Biochemist: A tyrosine sits among the strands that form the binding site of this GAF domain-containing protein, and a nanobody is modelled against it.

The target sequence is: MTISTDLASIHILSSVYQSNNISEICLKTVKTLCEKVDYINWAGIYLHENEETRLHASAGDGENMQSQLAFPIKNRNEEIGVLVVKSRQWIVFDVTDVSTLETVAFELGELCT

The starting nanobody is: QVQLVESGGGLVQAGGSLRLSCAASRSSARIIDVGWYRQAPGKQRELVADITSEDKISYADSVKGRFTIARDNAKNTAYLQMNSLKPEDTAVYYCNALVRYSSYGFLWGQGTQVTVSS

Where does the nanobody sit?

Structural biologist: Every structure and binding outcome here is computed, with nothing measured. Numbering runs sequentially along each chain, without an antibody scheme. That target tyrosine, Tyr46, meets the binder's Ile32 and Asp33 from CDR1 and Leu98 from CDR3. Further along CDR3, Tyr104 and Phe106 lie against the target's strands.

Biochemist: The first round puts methionine in place of both Ile32 and Leu98, and valine in place of Phe106. What happens?

Structural biologist: Computed binding falls sharply. Ile32 originally rests against target Tyr46 and Thr53, Leu98 against Tyr46 and Val84, and Phe106 against Gln68, Leu69, Ala70 and Val84. The variant cannot be placed reliably. Hydrophobicity alone seems insufficient, though no single substitution can be blamed.

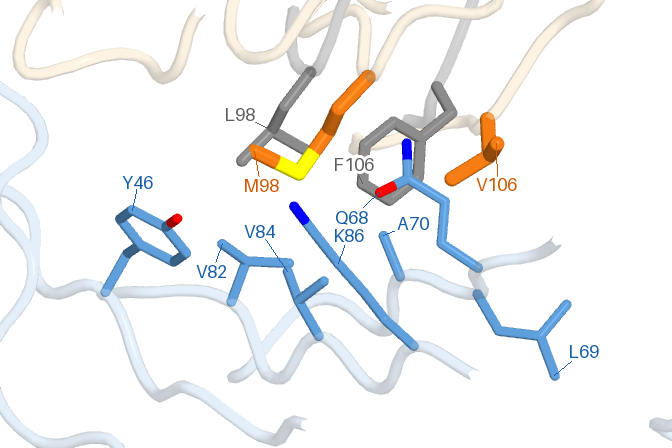
Valine in place of Phe106 and methionine in place of Leu98, with old side chains gray, new ones orange, and target residues including Tyr46 and Val84 blue. Here and below, any dashes link polar atoms that lie close in one sampled model; a bond that most other predictions lack is treated as absent in the text.

Biochemist: What about glutamate in place of Tyr104?

Structural biologist: The modelled interface deteriorates. The tyrosine hydrogen-bonds to target Thr53 and lies against Pro72, Glu79, Gly81 and Val82, whereas glutamate holds no lasting contact. Losing the ring and bringing an acid near Glu79 probably outweigh gains elsewhere, including a salt bridge from binder Asp33 to target Lys86.

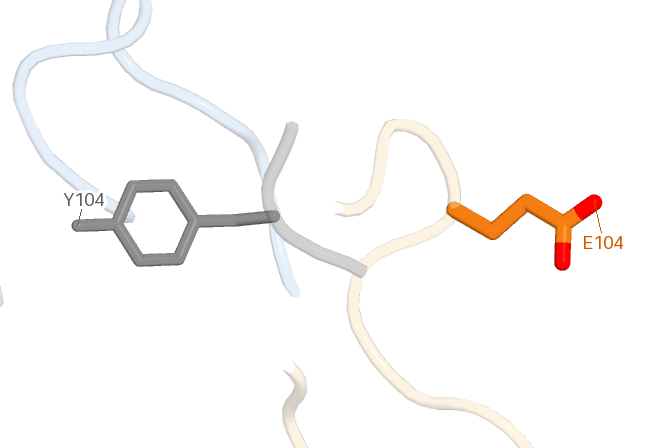
Glutamate in place of Tyr104, with the old binder laid onto the new pose.

Biochemist: And leucine in place of Ile32, tyrosine in place of Ser53 and arginine in place of Ser103?

Structural biologist: That variant is far less likely to bind, by the model. In the parent sequence, Ser53 in CDR2 only grazes target Tyr46, Thr53, Arg54 and Leu55, while Ser103 in CDR3 hydrogen-bonds to target Glu79. Larger side chains might crowd either spot, but no dependable pose emerges to show it.

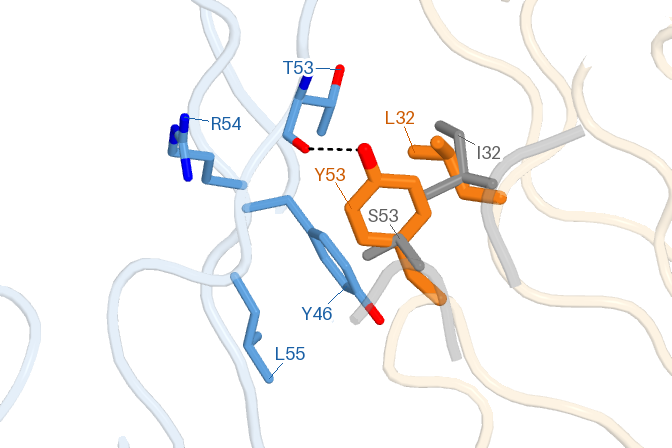
Tyrosine in place of Ser53 and leucine in place of Ile32, with target Tyr46, Thr53, Arg54 and Leu55.

Biochemist: How does tryptophan in place of Asp33 fare?

Structural biologist: Computed binding drops steeply. Aspartate touches and hydrogen-bonds to target Tyr46, and with tryptophan the nanobody's position becomes uncertain. A bulky ring presumably cannot stand in for a small hydrogen-bond acceptor.

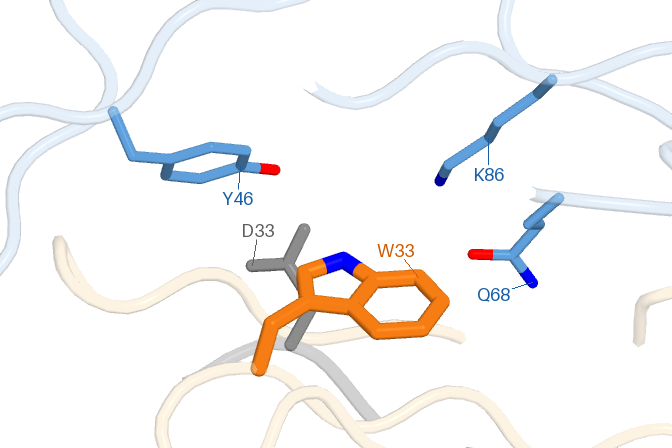
Tryptophan in place of Asp33, with target Tyr46, Gln68 and Lys86.

Biochemist: And tyrosine in place of Leu98?

Structural biologist: The modelled interface deteriorates badly. Leucine fits against target Tyr46 and Val84, while the tyrosine variant has no trustworthy placement. The space may be too tight for a long, rigid ring.

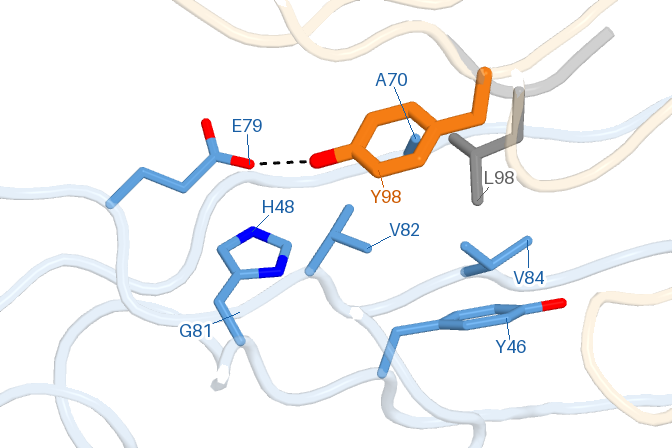
Tyrosine in place of Leu98, with target residues including Tyr46, Val82 and Val84.

Biochemist: What follows from histidine in place of Ile32 with lysine in place of Phe106?

Structural biologist: Binding becomes much less likely, by the model, and the pose is unresolved. Both substitutions put polar groups where hydrophobic side chains meet the target, at Tyr46 and around Ala70 and Val84. Either could be responsible.

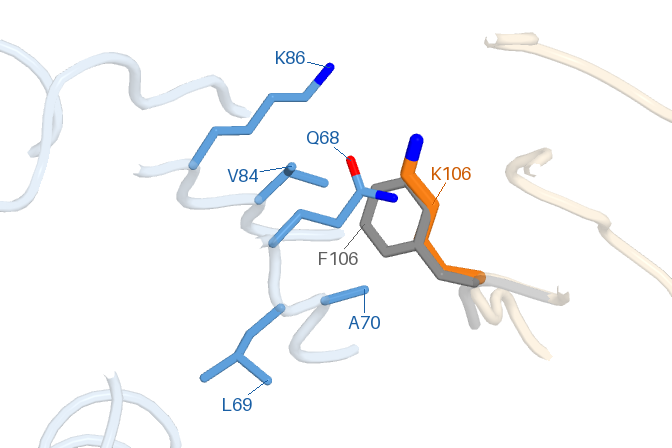
Lysine in place of Phe106, laid onto the earlier design's pose, with target residues including Gln68, Ala70 and Val84.

Biochemist: This round has threonine in place of both Val99 and Ser103, plus arginine in place of Ser102. What is the result?

Structural biologist: Computed binding is about level, so the starting design remains the parent sequence. Within CDR3, position 99 has no stable target contact either way, and 102 still only brushes target Glu79. Threonine at 103 retains a hydroxyl and the hydrogen bond to Glu79.

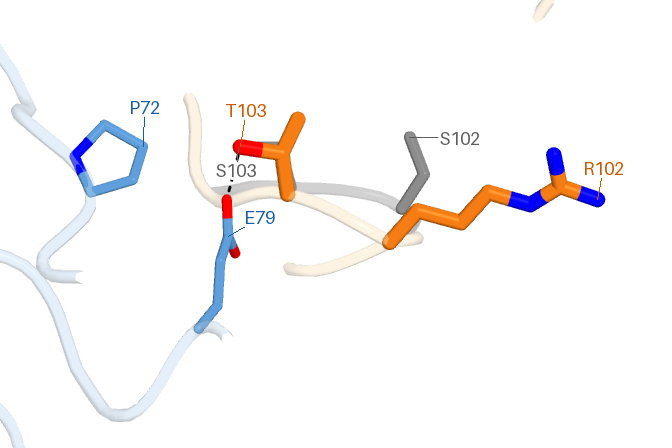
Threonine in place of Ser103 and arginine in place of Ser102, with target Pro72 and Glu79.

Biochemist: What about glutamate in place of Asp33?

Structural biologist: Computed binding goes up, and Glu33 enters the parent sequence. It keeps the hydrogen bond to target Tyr46 and, while packing less against that ring, adds a salt bridge to target Lys86. The extra methylene plausibly lets the carboxylate reach both. Binder framework residue Leu47 also gains contact with target Asn64.

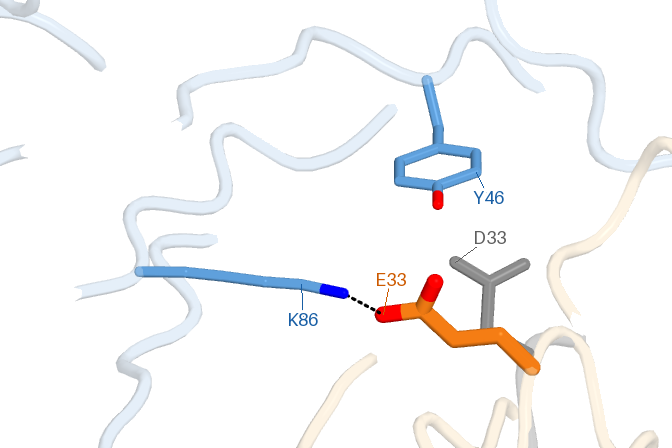
Glutamate in place of Asp33, with target Tyr46 and Lys86.

Biochemist: And tyrosine in place of Ile32?

Structural biologist: The design is less likely to bind, by the model. Tyrosine still meets target Thr53 but loses isoleucine's contact with Tyr46, suggesting that the compact, branched shape fits better.

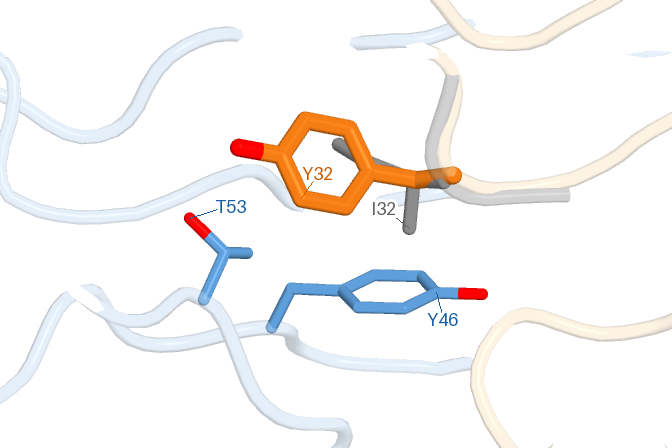
Tyrosine in place of Ile32, with target Tyr46 and Thr53.

Biochemist: What does aspartate in place of Arg100 do?

Structural biologist: Computed binding goes down. This CDR3 arginine leans on target His48, whereas aspartate merely skims Thr53. The lost contact may matter, as may a negative charge near target Glu79.

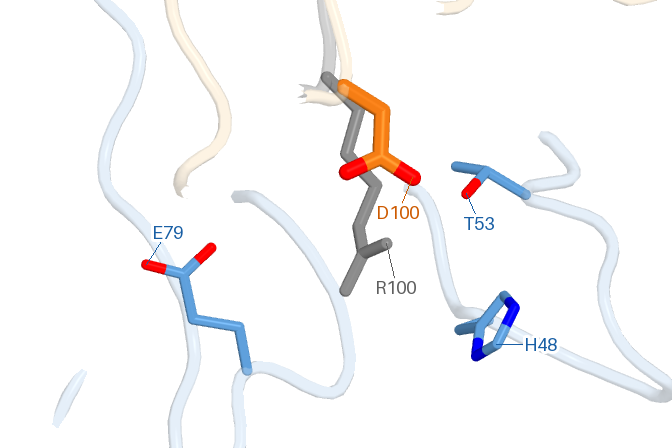
Aspartate in place of Arg100, with target His48, Thr53 and Glu79.

Biochemist: And tyrosine in place of Ser103?

Structural biologist: The modelled interface deteriorates. Serine's hydrogen bond to target Glu79 gives way to a glancing contact. Tyrosine also has a hydroxyl, but probably holds it too far from the backbone.

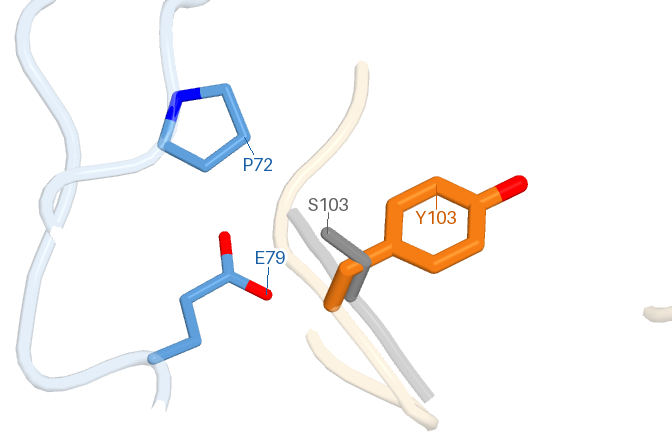
Tyrosine in place of Ser103, with target Pro72 and Glu79.

Biochemist: How about leucine in place of Arg100 with phenylalanine in place of Tyr104?

Structural biologist: The pair makes binding less likely, by the model. Leucine keeps contact with target His48, and phenylalanine still covers Gly81 and Val82. However, the hydrogen bond to target Thr53 disappears with the hydroxyl, and binder Ser103 loses its bond to Glu79. Those losses could explain it, though neither substitution is isolated here.

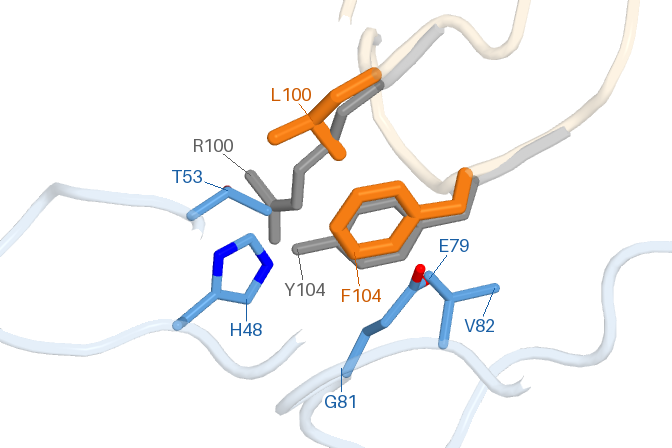
Phenylalanine in place of Tyr104 and leucine in place of Arg100, with target residues including His48, Thr53 and Glu79.

Biochemist: And asparagine in place of Ser58 with threonine in place of Ser103?

Structural biologist: The modelled interface improves, and both are carried forward. Thr103 preserves the hydrogen bond to target Glu79. In CDR2, Asn58 lightly touches target Gly62 as well as the Glu63 that serine grazes. Binder framework residue Tyr37 gains a hydrogen bond to target Gln68. These small shifts do not reveal which substitution helps.

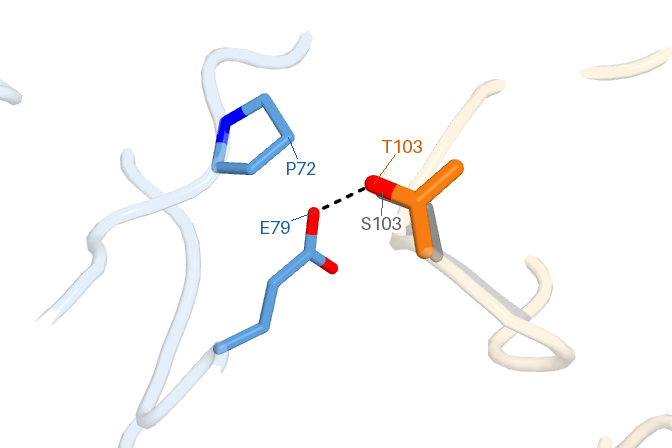
Threonine in place of Ser103, with target Pro72 and Glu79.

Biochemist: What about leucine in place of Arg100 alone?

Structural biologist: Computed binding hardly moves, and the parent sequence keeps arginine. Leucine only brushes target His48 and Thr53, so firm contact with His48 looks dispensable. That points toward charge as aspartate's problem, and toward phenylalanine in the earlier pairing.

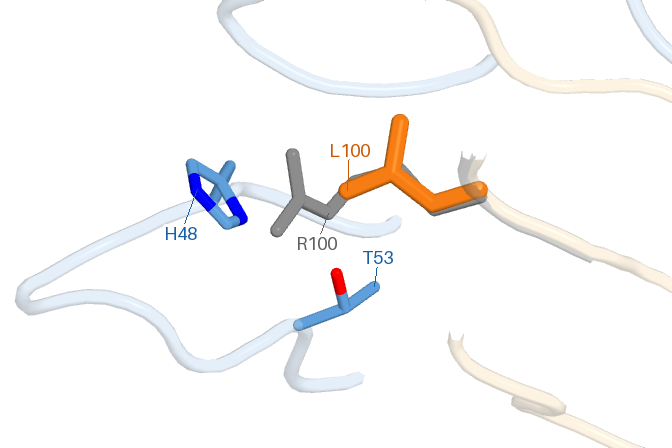
Leucine in place of Arg100, with target His48 and Thr53.

Biochemist: And arginine in place of Thr103 with tyrosine in place of Phe106?

Structural biologist: Computed binding declines. Tyr106 keeps phenylalanine's contacts, but Arg103 loses the hydrogen bond to target Glu79 and forms no salt bridge, despite the opposite charge. Neighbouring binder Tyr104 also lets go of target Thr53. Arginine is the likelier cause, although the two are not separated.

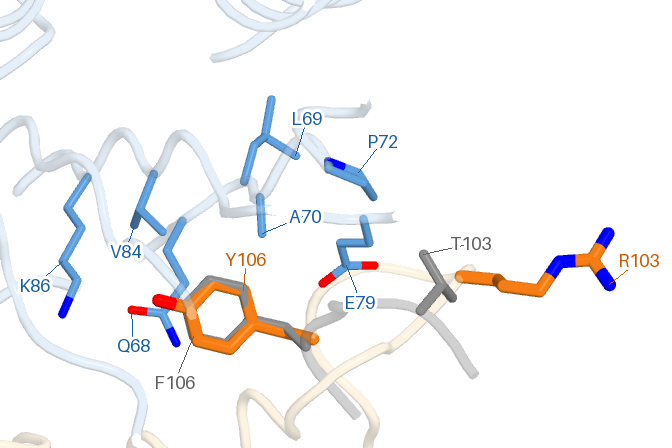
Tyrosine in place of Phe106 and arginine in place of Thr103, with target residues including Ala70, Glu79 and Val84.

Biochemist: What does arginine in place of Ser102 do by itself?

Structural biologist: The design is about as likely to bind, by the model, and serine stays. Either residue makes only passing contact with target Glu79, which may explain the tolerance.

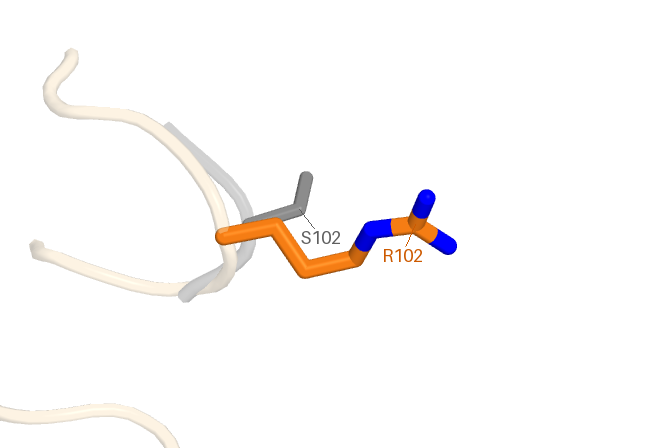
Arginine in place of Ser102.

Biochemist: And aspartate in place of Glu33?

Structural biologist: The modelled interface deteriorates. Aspartate hydrogen-bonds to target Tyr46 but loses the salt bridge to Lys86, and binder Tyr37 and Leu47 lose hydrogen bonds too. This reversal supports the inference that the acid's length matters.

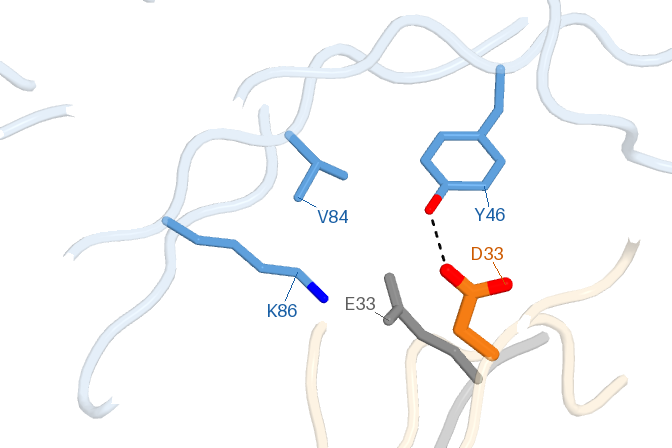
Aspartate in place of Glu33, with target Tyr46, Val84 and Lys86.

Biochemist: What about aspartate in place of Ser28, isoleucine in place of Thr52 and leucine in place of Arg100?

Structural biologist: Computed binding rises, and all three are kept. In CDR2, Thr52 has no persistent contact, whereas isoleucine settles against target Trp42, Gly62 and Lys86. Binder Ser53 now rests on target Leu55, and binder Asn58 hydrogen-bonds to the backbone of Gly62. Position 28 in CDR1 stays unengaged, and Leu100 again loosens contact with target His48. New hydrophobic packing by Ile52 is the most plausible reason, though it is never tried alone.

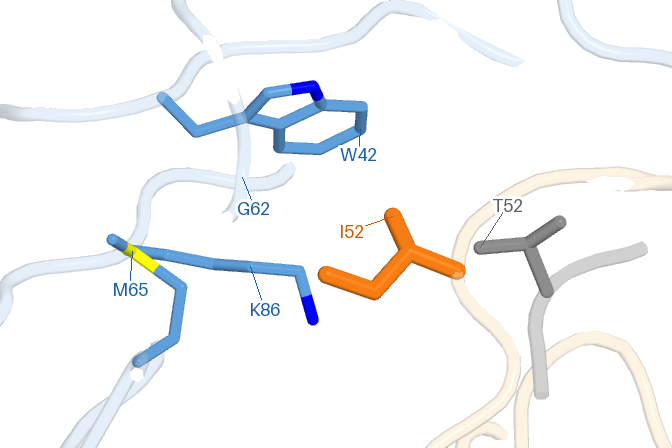
Isoleucine in place of Thr52, with target Trp42, Gly62, Met65 and Lys86.

Biochemist: Which design is best overall?

Structural biologist: That one, carrying Asp28, Glu33, Ile52, Asn58, Leu100 and Thr103. By the model it is far more likely to bind than the start, and its interface is predicted with confidence.

Its sequence is: QVQLVESGGGLVQAGGSLRLSCAASRSDARIIEVGWYRQAPGKQRELVADIISEDKINYADSVKGRFTIARDNAKNTAYLQMNSLKPEDTAVYYCNALVLYSTYGFLWGQGTQVTVSS

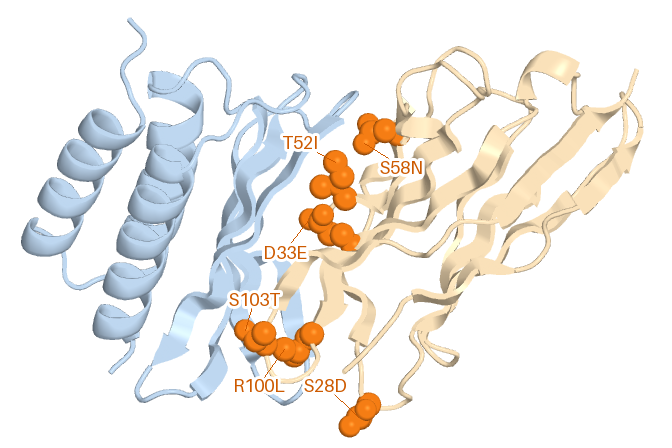
The whole final complex, with the target pale blue, the binder pale orange and side chains that differ from the start as orange spheres.

Biochemist: So what does this target want from a binder?

Structural biologist: The predictions favor branched hydrophobic residues, Ile32 and Leu98, against target Tyr46, and a glutamate at binder position 33 that reaches both Tyr46 and Lys86. In CDR3 they favor a small hydroxyl residue at 103 for target Glu79, tyrosine at 104 for target Thr53, Gly81 and Val82, and probably an aromatic ring at 106 over target Ala70 and Val84. Isoleucine at 52 appears to extend the interface toward target Trp42.

Binder position 102 tolerates arginine, and 100 accepts arginine or leucine. The predictions argue against large rings at 32, 33, 98 and 103, and against acids at 100 and 104.